Reworking a nanobody against a cupin domain protein

The target is a cupin domain protein from unclassified Phycisphaerae, possibly just one domain of it: MPAVLFDPSAAAIANLAELISTVPGGIVSKVLFKSGGVQQTLFALDAGQSIREHRVPYAAIVQVIDGSLNFRVGQRVYEMKTHDWLLMPADAPHALDAPGPARFLLTLMGAG

The starting binder is a 125-residue nanobody: DVQLVESGGGSVQAGGSLRLSCAASGKSLSDYTAGWFRQAPGKEREGVAAGSSKGGTRYYADSVKGRFTVSLDNAENTVYLQMNSLKPEDTALYYCAAGKGFPFPWVYEEEVDYWGQGTQVTVSS

Modelled complex:
């Protein structure tokens, strides 16, 4: 079973909201694509889940698929809703929480 | 320094269960996110599941959600992976991993501070 869902050598189409769902009391992830220094990963958070402050050495883009996230980058908190897009610089400290169930796509750039 | 030693690997028929253990020495796992990666032959290593003593948050790869459960026992300084409903696709070398700064061990291998040597899991049909 491959670790990533899509091979960059072929065209593909998918509805992201159909690819991942939550688990009670937890967080689920699914790597969609990893090639050319870009990695895309879906996340599904059950209501009340959070990801505590951390940083990564890559610039990142967050796109909300559905639900809402409170996303903190540095000192600023962004209330993100469905279809919102957020760019984070490399090494920026960030954290997030999901008041209700939420799903988002994470794109990491410069990973290789 | 921290040393991680895995055990509990072996061979099992599809549909079966195994429990992996990872005993840590040198430092307490209570300060770490600890969990499991796996690598099938010819494939990249992928994150499987992880947990933290702080906050209680548990992380799972989509491919194992609902089938695998990660847990930590601070008194035994051990992280466990309970694997149920095993499939041939779960066949891999399973590595214990621990790190202080990573909430997503299967996204950021670079944030892993300590790796075990691996224990083989083989699931036959």
């Amino acid at each position: 079973m491959p670790a990533v869902l899509f091979d960059p050598s072929a065209a593909a189409i998918a509805n992201l909201a159909e690819l991942i769902s939550t688990v009670p009391g937890g967080i689920v992830s699914k790597v969609l694509f990893k090639s050319g220094g870009v990695q895309q990963t879906l996340f599904a958070l059950d209501a009340g889940q959070s990801i505590r402050e951390h940083r990564v050495p890559y610039a990142a883009i967050v796109q909300v698929i559905d639900g809402s996230l409170n996303f903190r980058v540095g000192q600023r908190v962004y209330e993100m809703k469905t279809h919102d897009w957020l760019l984070m610089p490399a090494d920026a400290p960030h954290a997030l929480d999901a008041p209700g169930p939420a799903r988002f796509l994470l794109t990491l750039m410069g990973a290789g | 320094d921290v040393q991680l030693v895995e055990s509990g690997g072996g061979s099992v028929q599809a549909g079966g269960s195994l429990r992996l253990s990872c005993a840590a020495s040198g430092k307490s796992l209570s300060d770490y996110t600890a969990g499991w990666f796996r690598q099938a032959p010819g494939k990249e290593r992928e994150g499987v599941a992880a947990g933290s003593s702080k906050g209680g948050t548990r992380y799972y790869a989509d491919s194992v959600k609902g089938r695998f459960t990660v847990s930590l026992d601070n008194a035994e300084n051990t992280v466990y992976l309970q694997m149920n409903s095993l499939k041939p696709e779960d066949t891999a070398l399973y590595y214990c991993a621990a790190g202080k700064g990573f909430p997503f061990p299967w996204v950021y291998e670079e944030e892993v501070d300590y790796w075990g040597q691996g224990t083989q899991v083989t699931v036959s049909s």

The site combines an exposed strand at target residues 27 to 30 with a neighbouring patch around Phe43, Ile51, His54, Val56 and Leu108. The nanobody's CDR2 and adjoining framework run along the strand, with binder residues 58, 60 and 62 making backbone hydrogen bonds to target Ile27 and Ser29. Binder Asp62 also forms a salt bridge with target Lys30, while CDR3 covers the patch. Numbering is sequential along each chain and follows no antibody scheme.

All structures and binding effects here come from computation, and none has been measured in a lab. Each variant is built on the best design so far, the parent, and its replacements are carried forward only if it takes over that role. Replacements are always in the binder.

1. Thr57Leu, Pro103Asn and Phe104Tyr. Thr57 rests on target Ile27, while Pro103 and Phe104 lie against target Ile51 and His54, with Phe104 also reaching Phe43. The variant is far less likely to bind, by the model, and has no reliable placement on the target. Adding polar groups to a mostly hydrophobic contact could be costly, though the bulkier Leu57 may contribute too.

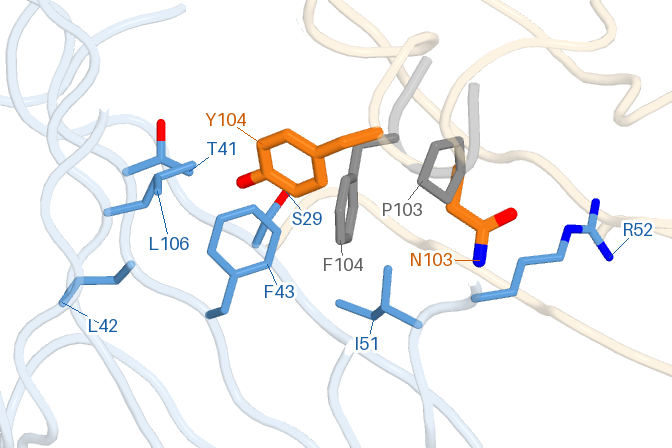
Phe104Tyr and Pro103Asn laid onto the parent's pose near target Phe43, Ile51 and Arg52, with old side chains gray, new ones orange and target residues blue. Here and below, any dashes link polar atoms that lie close in one sampled model; a bond that most other predictions lack is treated as absent in the text.

2. Ser52Tyr and Arg58Tyr. Ser52 only grazes target Arg52, and Arg58 bonds backbone to backbone with target Ile27. The pair is predicted to be about neutral, so the parent stays. The new Tyr52 leans on the target arginine for no evident gain. Binder Tyr58 keeps the backbone bond, which does not require any particular side chain.

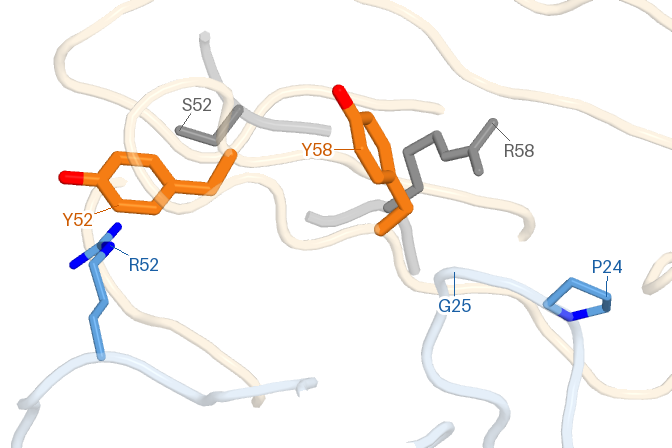
Arg58Tyr and Ser52Tyr with target Pro24, Gly25 and Arg52.

3. Thr57Ser and Val107Ile. Thr57 sits against target Ile27, and Val107 is only loosely near target Gln39, Thr41, Phe43 and Leu108. This variant ranks better and becomes the parent. Ser57 keeps the Ile27 contact and adds hydrogen bonds to target Gln49 and the backbone of Ser50, while Ile107 reaches Phe43. Dropping a methyl may let the hydroxyl settle among polar partners, and adding one at 107 may fill a hydrophobic gap. Either or both could supply the gain.

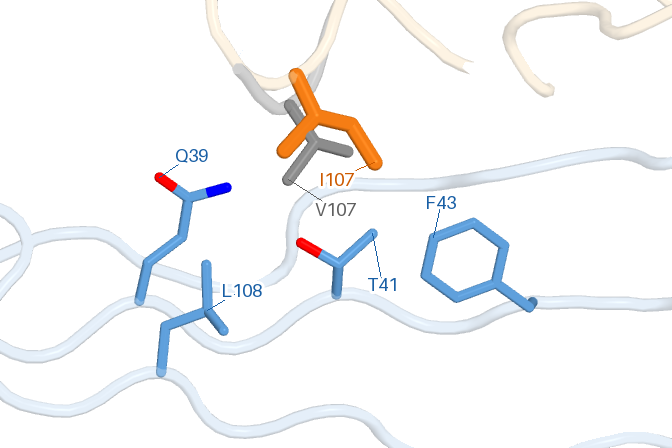
Val107Ile beside target Gln39, Thr41, Phe43 and Leu108.

4. Ser57Leu, Phe104Gln and Glu110Trp. Ser57 has the contacts just described, Phe104 lies on target Ile51 and His54, and Glu110 hydrogen-bonds to target Tyr58. The model expects a much weaker binder and cannot settle on a complex. Leucine has no hydroxyl, glutamine has no ring and tryptophan has no carboxylate, so each replacement gives up chemistry the parent appears to use.

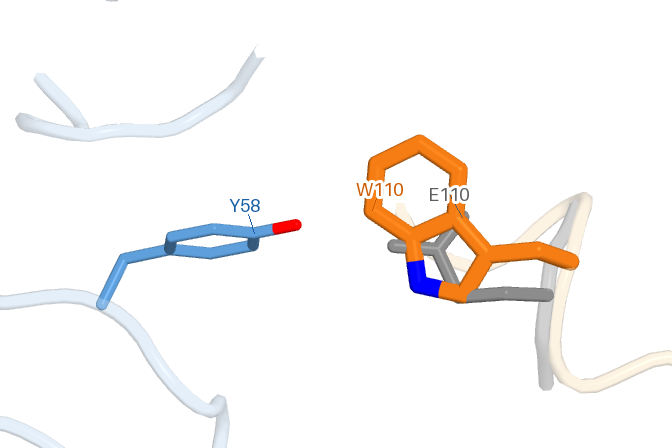
Glu110Trp laid onto the parent's pose, next to target Tyr58.

5. Gly101Pro, Phe102Tyr and Ile107Phe. In CDR3, Gly101 brushes target Glu53, Phe102 rests on target His54, and Ile107 meets target Phe43. Together these are predicted to be very harmful, leaving the binding geometry uncertain. Proline cannot adopt many of the backbone angles open to glycine and may distort the loop. A ring at 107 could also be too bulky.

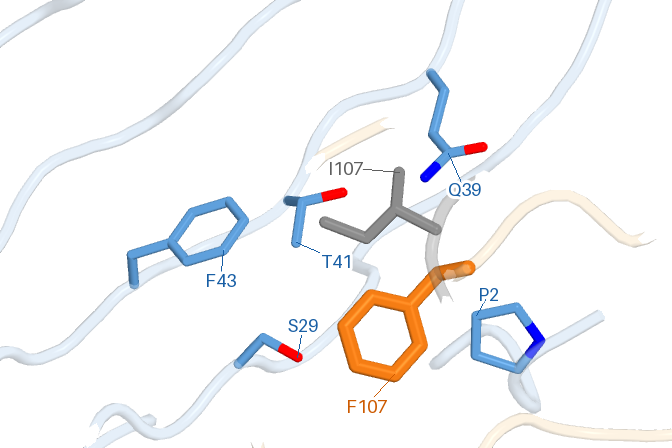
Ile107Phe among target Ser29, Gln39, Thr41 and Phe43.

6. Ser57Ile, Tyr59Leu and Tyr108Leu. Ser57 bonds to target Gln49 and Ser50, Tyr59 lies on target Ile27, and Tyr108 covers target Val56 and Leu108. The variant ranks far worse, with no trustworthy pose. All the new side chains are hydrophobic, but that is apparently insufficient when a hydroxyl and two broad, flat rings are lost.

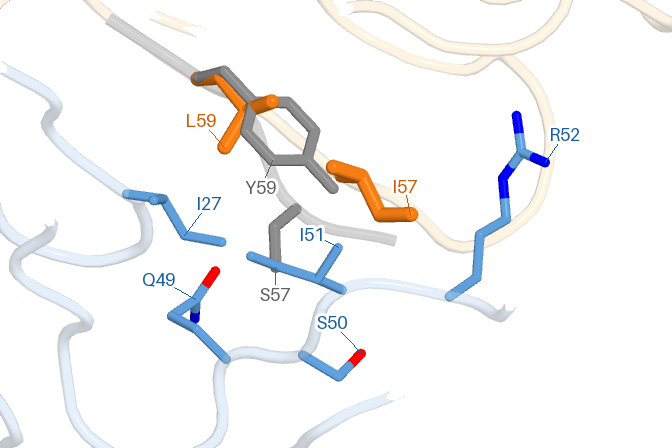
Ser57Ile and Tyr59Leu laid onto the parent's pose near target Ile27, Gln49, Ser50 and Ile51.

7. Gly99Thr and Phe102Ser. Gly99 has no lasting contact with the target, whereas Phe102 lies against target His54. By the model, binding is about as likely as before, and the parent is retained. Both new residues merely skim target Arg52. Losing a whole ring with so little effect suggests that Phe102 is dispensable, unless Thr99 compensates.

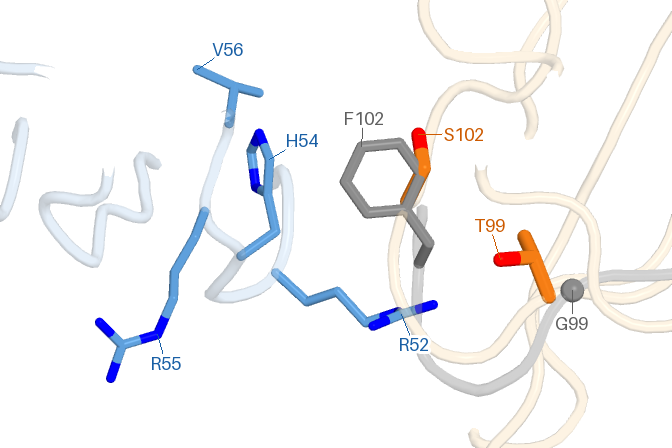
Phe102Ser and Gly99Thr near target Arg52, His54, Arg55 and Val56.

8. Arg58Lys and Ile107Thr. Arg58 makes its backbone bond to target Ile27, and Ile107 touches target Phe43. The ranking hardly moves, so neither replacement is kept. Lys58 preserves the strand pairing, and Thr107 trades the Phe43 contact for a hydrogen bond to target Gln39 involving the backbone. Position 107 seems able to take a small polar branched residue as well as a hydrophobic one.

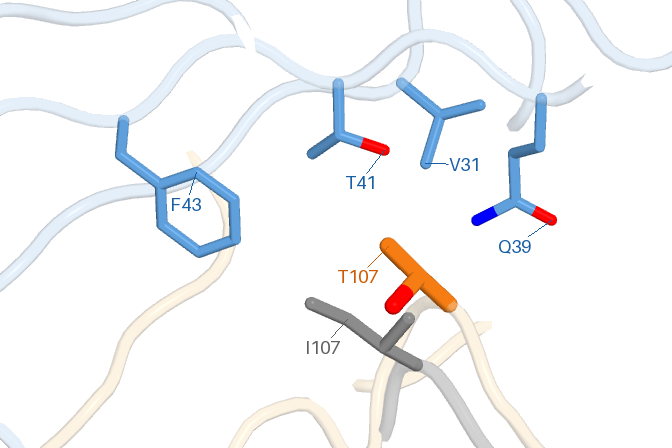
Ile107Thr with target Val31, Gln39, Thr41 and Phe43.

9. Ser57Thr, Arg58Ile and Pro103Val. Ser57 bonds to target Gln49 and Ser50, Arg58 pairs with target Ile27, and Pro103 nestles against target Ile51 and His54. The result is expected to be a far weaker binder, and the model cannot place it with confidence. Thr57 was compatible with the starting complex and position 58 has accepted other residues, so suspicion falls mainly on losing the proline, whose ring may hold CDR3 in shape.

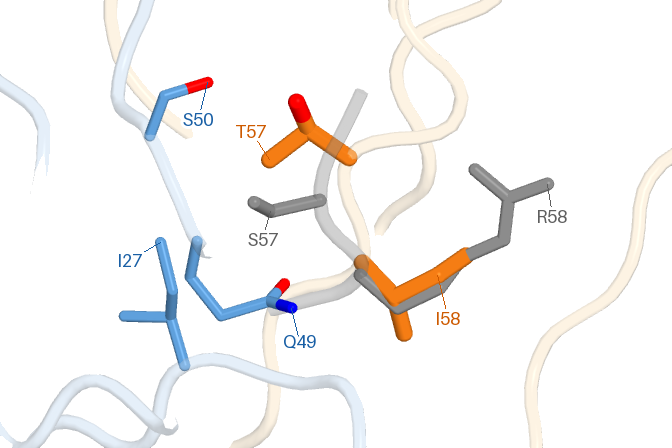
Ser57Thr and Arg58Ile laid onto the parent's pose by target Ile27, Gln49 and Ser50.

10. Ser57Arg, Phe102Ile and Tyr108Gln. Ser57 sits among target Ile27, Gln49 and Ser50, Phe102 contacts target His54, and Tyr108 contacts target Val56 and Leu108. The predicted effect is severely harmful, and no convincing complex emerges. Since 102 tolerated serine, likelier causes are a long charged side chain in the serine's small space or a polar amide replacing the ring at 108.

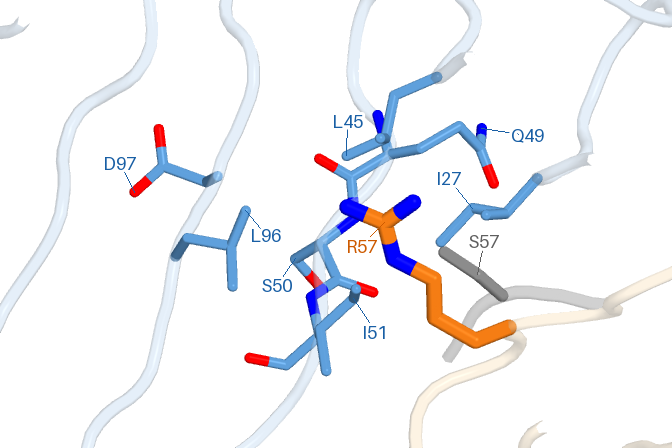
Ser57Arg laid onto the parent's pose amid target Ile27, Leu45, Gln49, Ser50 and Ile51.

11. Tyr59Asn, Gly101Pro and Phe104Ile. Tyr59 leans on target Ile27, Gly101 is just within reach of target Glu53, and Phe104 meets target Ile51 and His54. This combination ranks far below the parent and has no well-defined pose. It removes an aromatic ring from each half of the interface and repeats the proline of variant 5, so the causes cannot be separated.

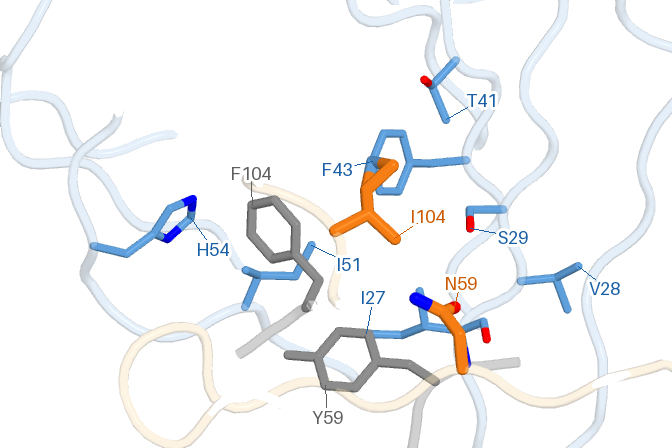
Phe104Ile and Tyr59Asn with target Ile27, Ser29, Phe43, Ile51 and His54.

12. Arg58Gly, Pro103Gly and Glu110Pro. Arg58 pairs with the backbone of target Ile27, Pro103 rests on target Ile51 and His54, and Glu110 bonds to target Tyr58. Binding becomes much less likely in the model, which finds no dependable arrangement. The glycines may loosen both the paired strand and CDR3, while the new proline restricts the backbone and removes the carboxylate.

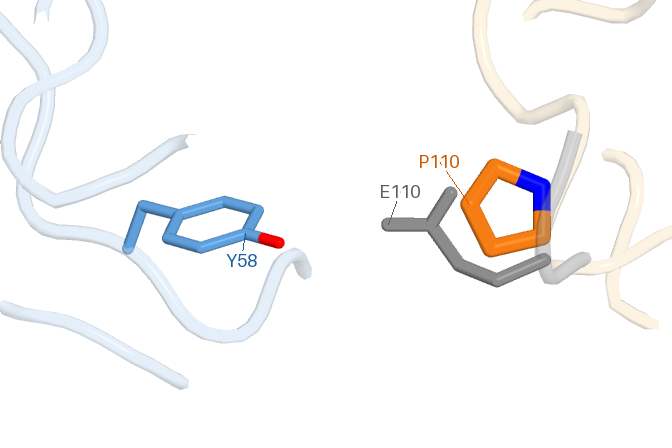
Glu110Pro laid onto the parent's pose, beside target Tyr58.

13. Phe102Leu, Phe104Tyr and Tyr108Arg. The two phenylalanines lie on target His54, Phe104 also on Ile51, and Tyr108 on target Val56 and Leu108. A much weaker binder is expected, with its position unresolved. Arginine is a poor chemical match for valine and leucine. Phe104Tyr also appeared in variant 1, so even an added hydroxyl there may be unwelcome, though it is never tested alone.

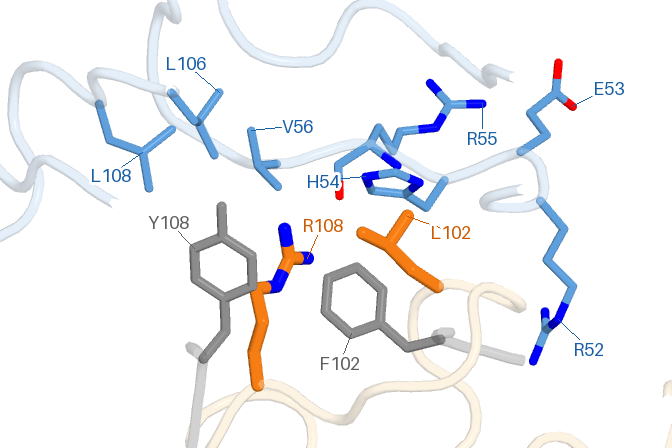
Tyr108Arg and Phe102Leu laid onto the parent's pose near target His54, Arg55, Val56 and Leu108.

14. Ser57Asn, Phe104Ser and Tyr108Lys. Ser57 bonds to target Gln49 and Ser50, while the rings at 104 and 108 cover target Ile51, His54, Val56 and Leu108. The variant ranks far worse and yields no credible complex. Asparagine can still hydrogen-bond, though with a different reach, but serine and lysine probably leave the hydrophobic patch poorly covered.

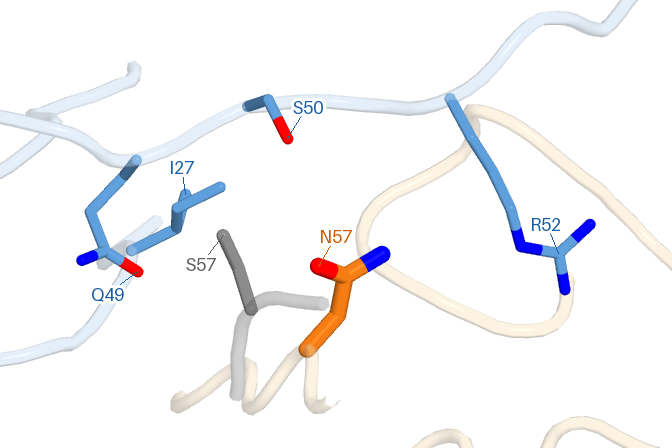
Ser57Asn laid onto the parent's pose with target Ile27, Gln49, Ser50 and Arg52.

15. Arg58Asn, Gly101Thr and Phe102Leu. Arg58 has its backbone bond to target Ile27, Gly101 grazes target Glu53, and Phe102 rests on target His54. The model rates this variant more likely to bind, and it becomes the parent. Asn58 keeps the backbone bond, Thr101 and Leu102 make only light contact around target His54 and Arg55, and Ser57 gains a backbone-to-backbone bond with target Ser50. The new side chains' contacts do not explain the gain, which may come from a small resettling of the loops. Leu102 now looks an unlikely cause of the drop in variant 13.

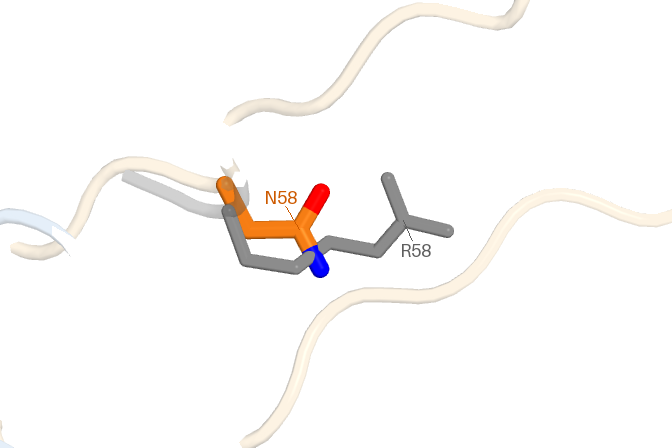
Arg58Asn, with no target residue close enough to be drawn.

16. Lys54Arg and Trp106Phe. Lys54 lies against target Arg52, and in this parent Trp106 lightly touches target Ser29 and Gln39. The pair is predicted to be harmful and is dropped. Arg54 puts its positive charge close to that of target Arg52, while Phe106 has no persistent target contact. Lysine is positive too, so any added repulsion would depend on where the charge sits, and the smaller ring may cost something as well.

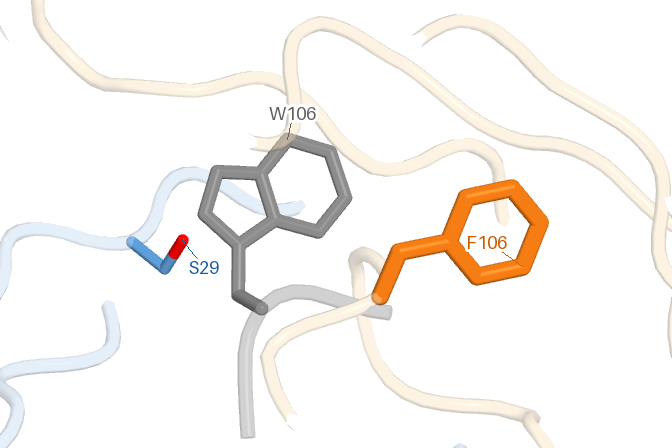
Trp106Phe near target Ser29.

17. Gly56Tyr, Phe104Leu and Ile107Glu. Gly56 skims target Ser50, Phe104 now only brushes target Phe43, and Ile107 rests on target Leu108. This one is expected to be a far weaker binder, and the model cannot position it reliably. Glutamate brings a charge to a hydrophobic surface, and tyrosine may crowd the turn beside Ser57. Losing the ring at 104 could also matter.

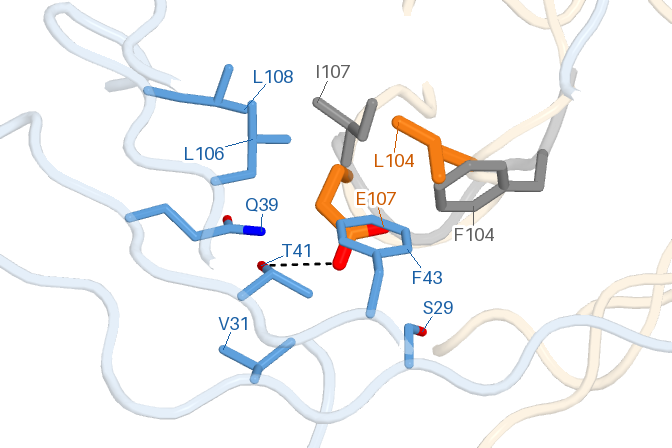
Ile107Glu and Phe104Leu among target Gln39, Thr41, Phe43, Leu106 and Leu108.

18. Ser57Arg and Phe104Val. Ser57 contacts target Ile27 and hydrogen-bonds to target Gln49 and Ser50, while Phe104 lightly meets target Phe43. The variant ranks far worse, with no clear binding mode. Arginine probably cannot fit the serine's niche. Phe104's faint contact would not explain such a drop, but its ring might support the fold of CDR3.

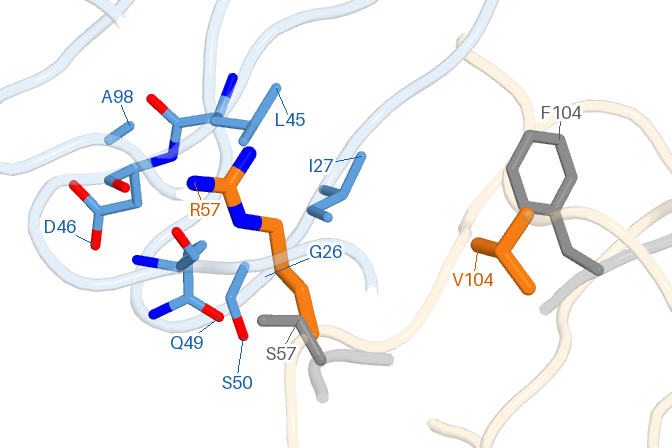
Ser57Arg and Phe104Val laid onto the parent's pose, with target Ile27, Leu45, Gln49 and Ser50.

The best design overall is variant 15, carrying Thr57Ser, Arg58Asn, Gly101Thr, Phe102Leu and Val107Ile: DVQLVESGGGSVQAGGSLRLSCAASGKSLSDYTAGWFRQAPGKEREGVAAGSSKGGSNYYADSVKGRFTVSLDNAENTVYLQMNSLKPEDTALYYCAAGKTLPFPWIYEEEVDYWGQGTQVTVSS

It ranks far better than the start, although its predicted interface is only moderately confident.

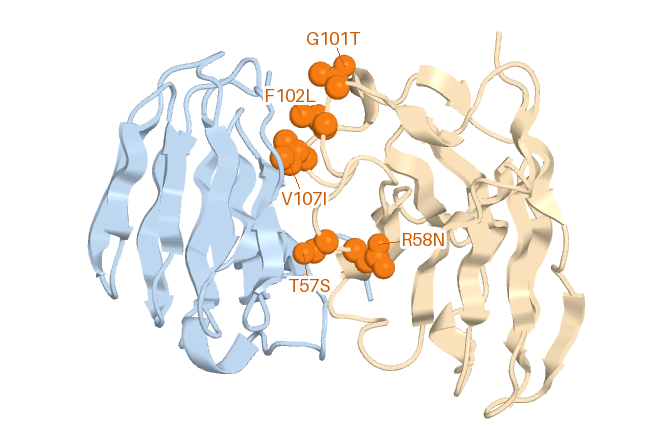
The whole final complex, with the target pale blue, the binder pale orange and the side chains that differ from the start as orange spheres.

Against this target, the predictions favor a binder that pairs its backbone with the strand at Ile27 to Ser29 and covers the adjacent patch with CDR3. Binder Tyr60, Asp62 and Lys65 hold the strand and target Ser21 in both the first and final models, though none was varied. Position 57 does best with a small hydroxyl that reaches target Gln49 and Ser50. Position 58 works through its backbone and accepts arginine, lysine, tyrosine or asparagine.

On the hydrophobic surfaces, the predictions favor keeping binder Tyr59, Pro103, Phe104 and Tyr108, with a modest uncharged side chain such as isoleucine or threonine at 107. Every variant altering one of those four does far worse, but always alongside other replacements, so their individual importance is inferred. Position 102 is more forgiving. With the same caution, the things to avoid are bulk at 57, proline at 101, charge at 107 or 108, replacing Glu110, and combining arginine at 54, near target Arg52, with the loss of Trp106.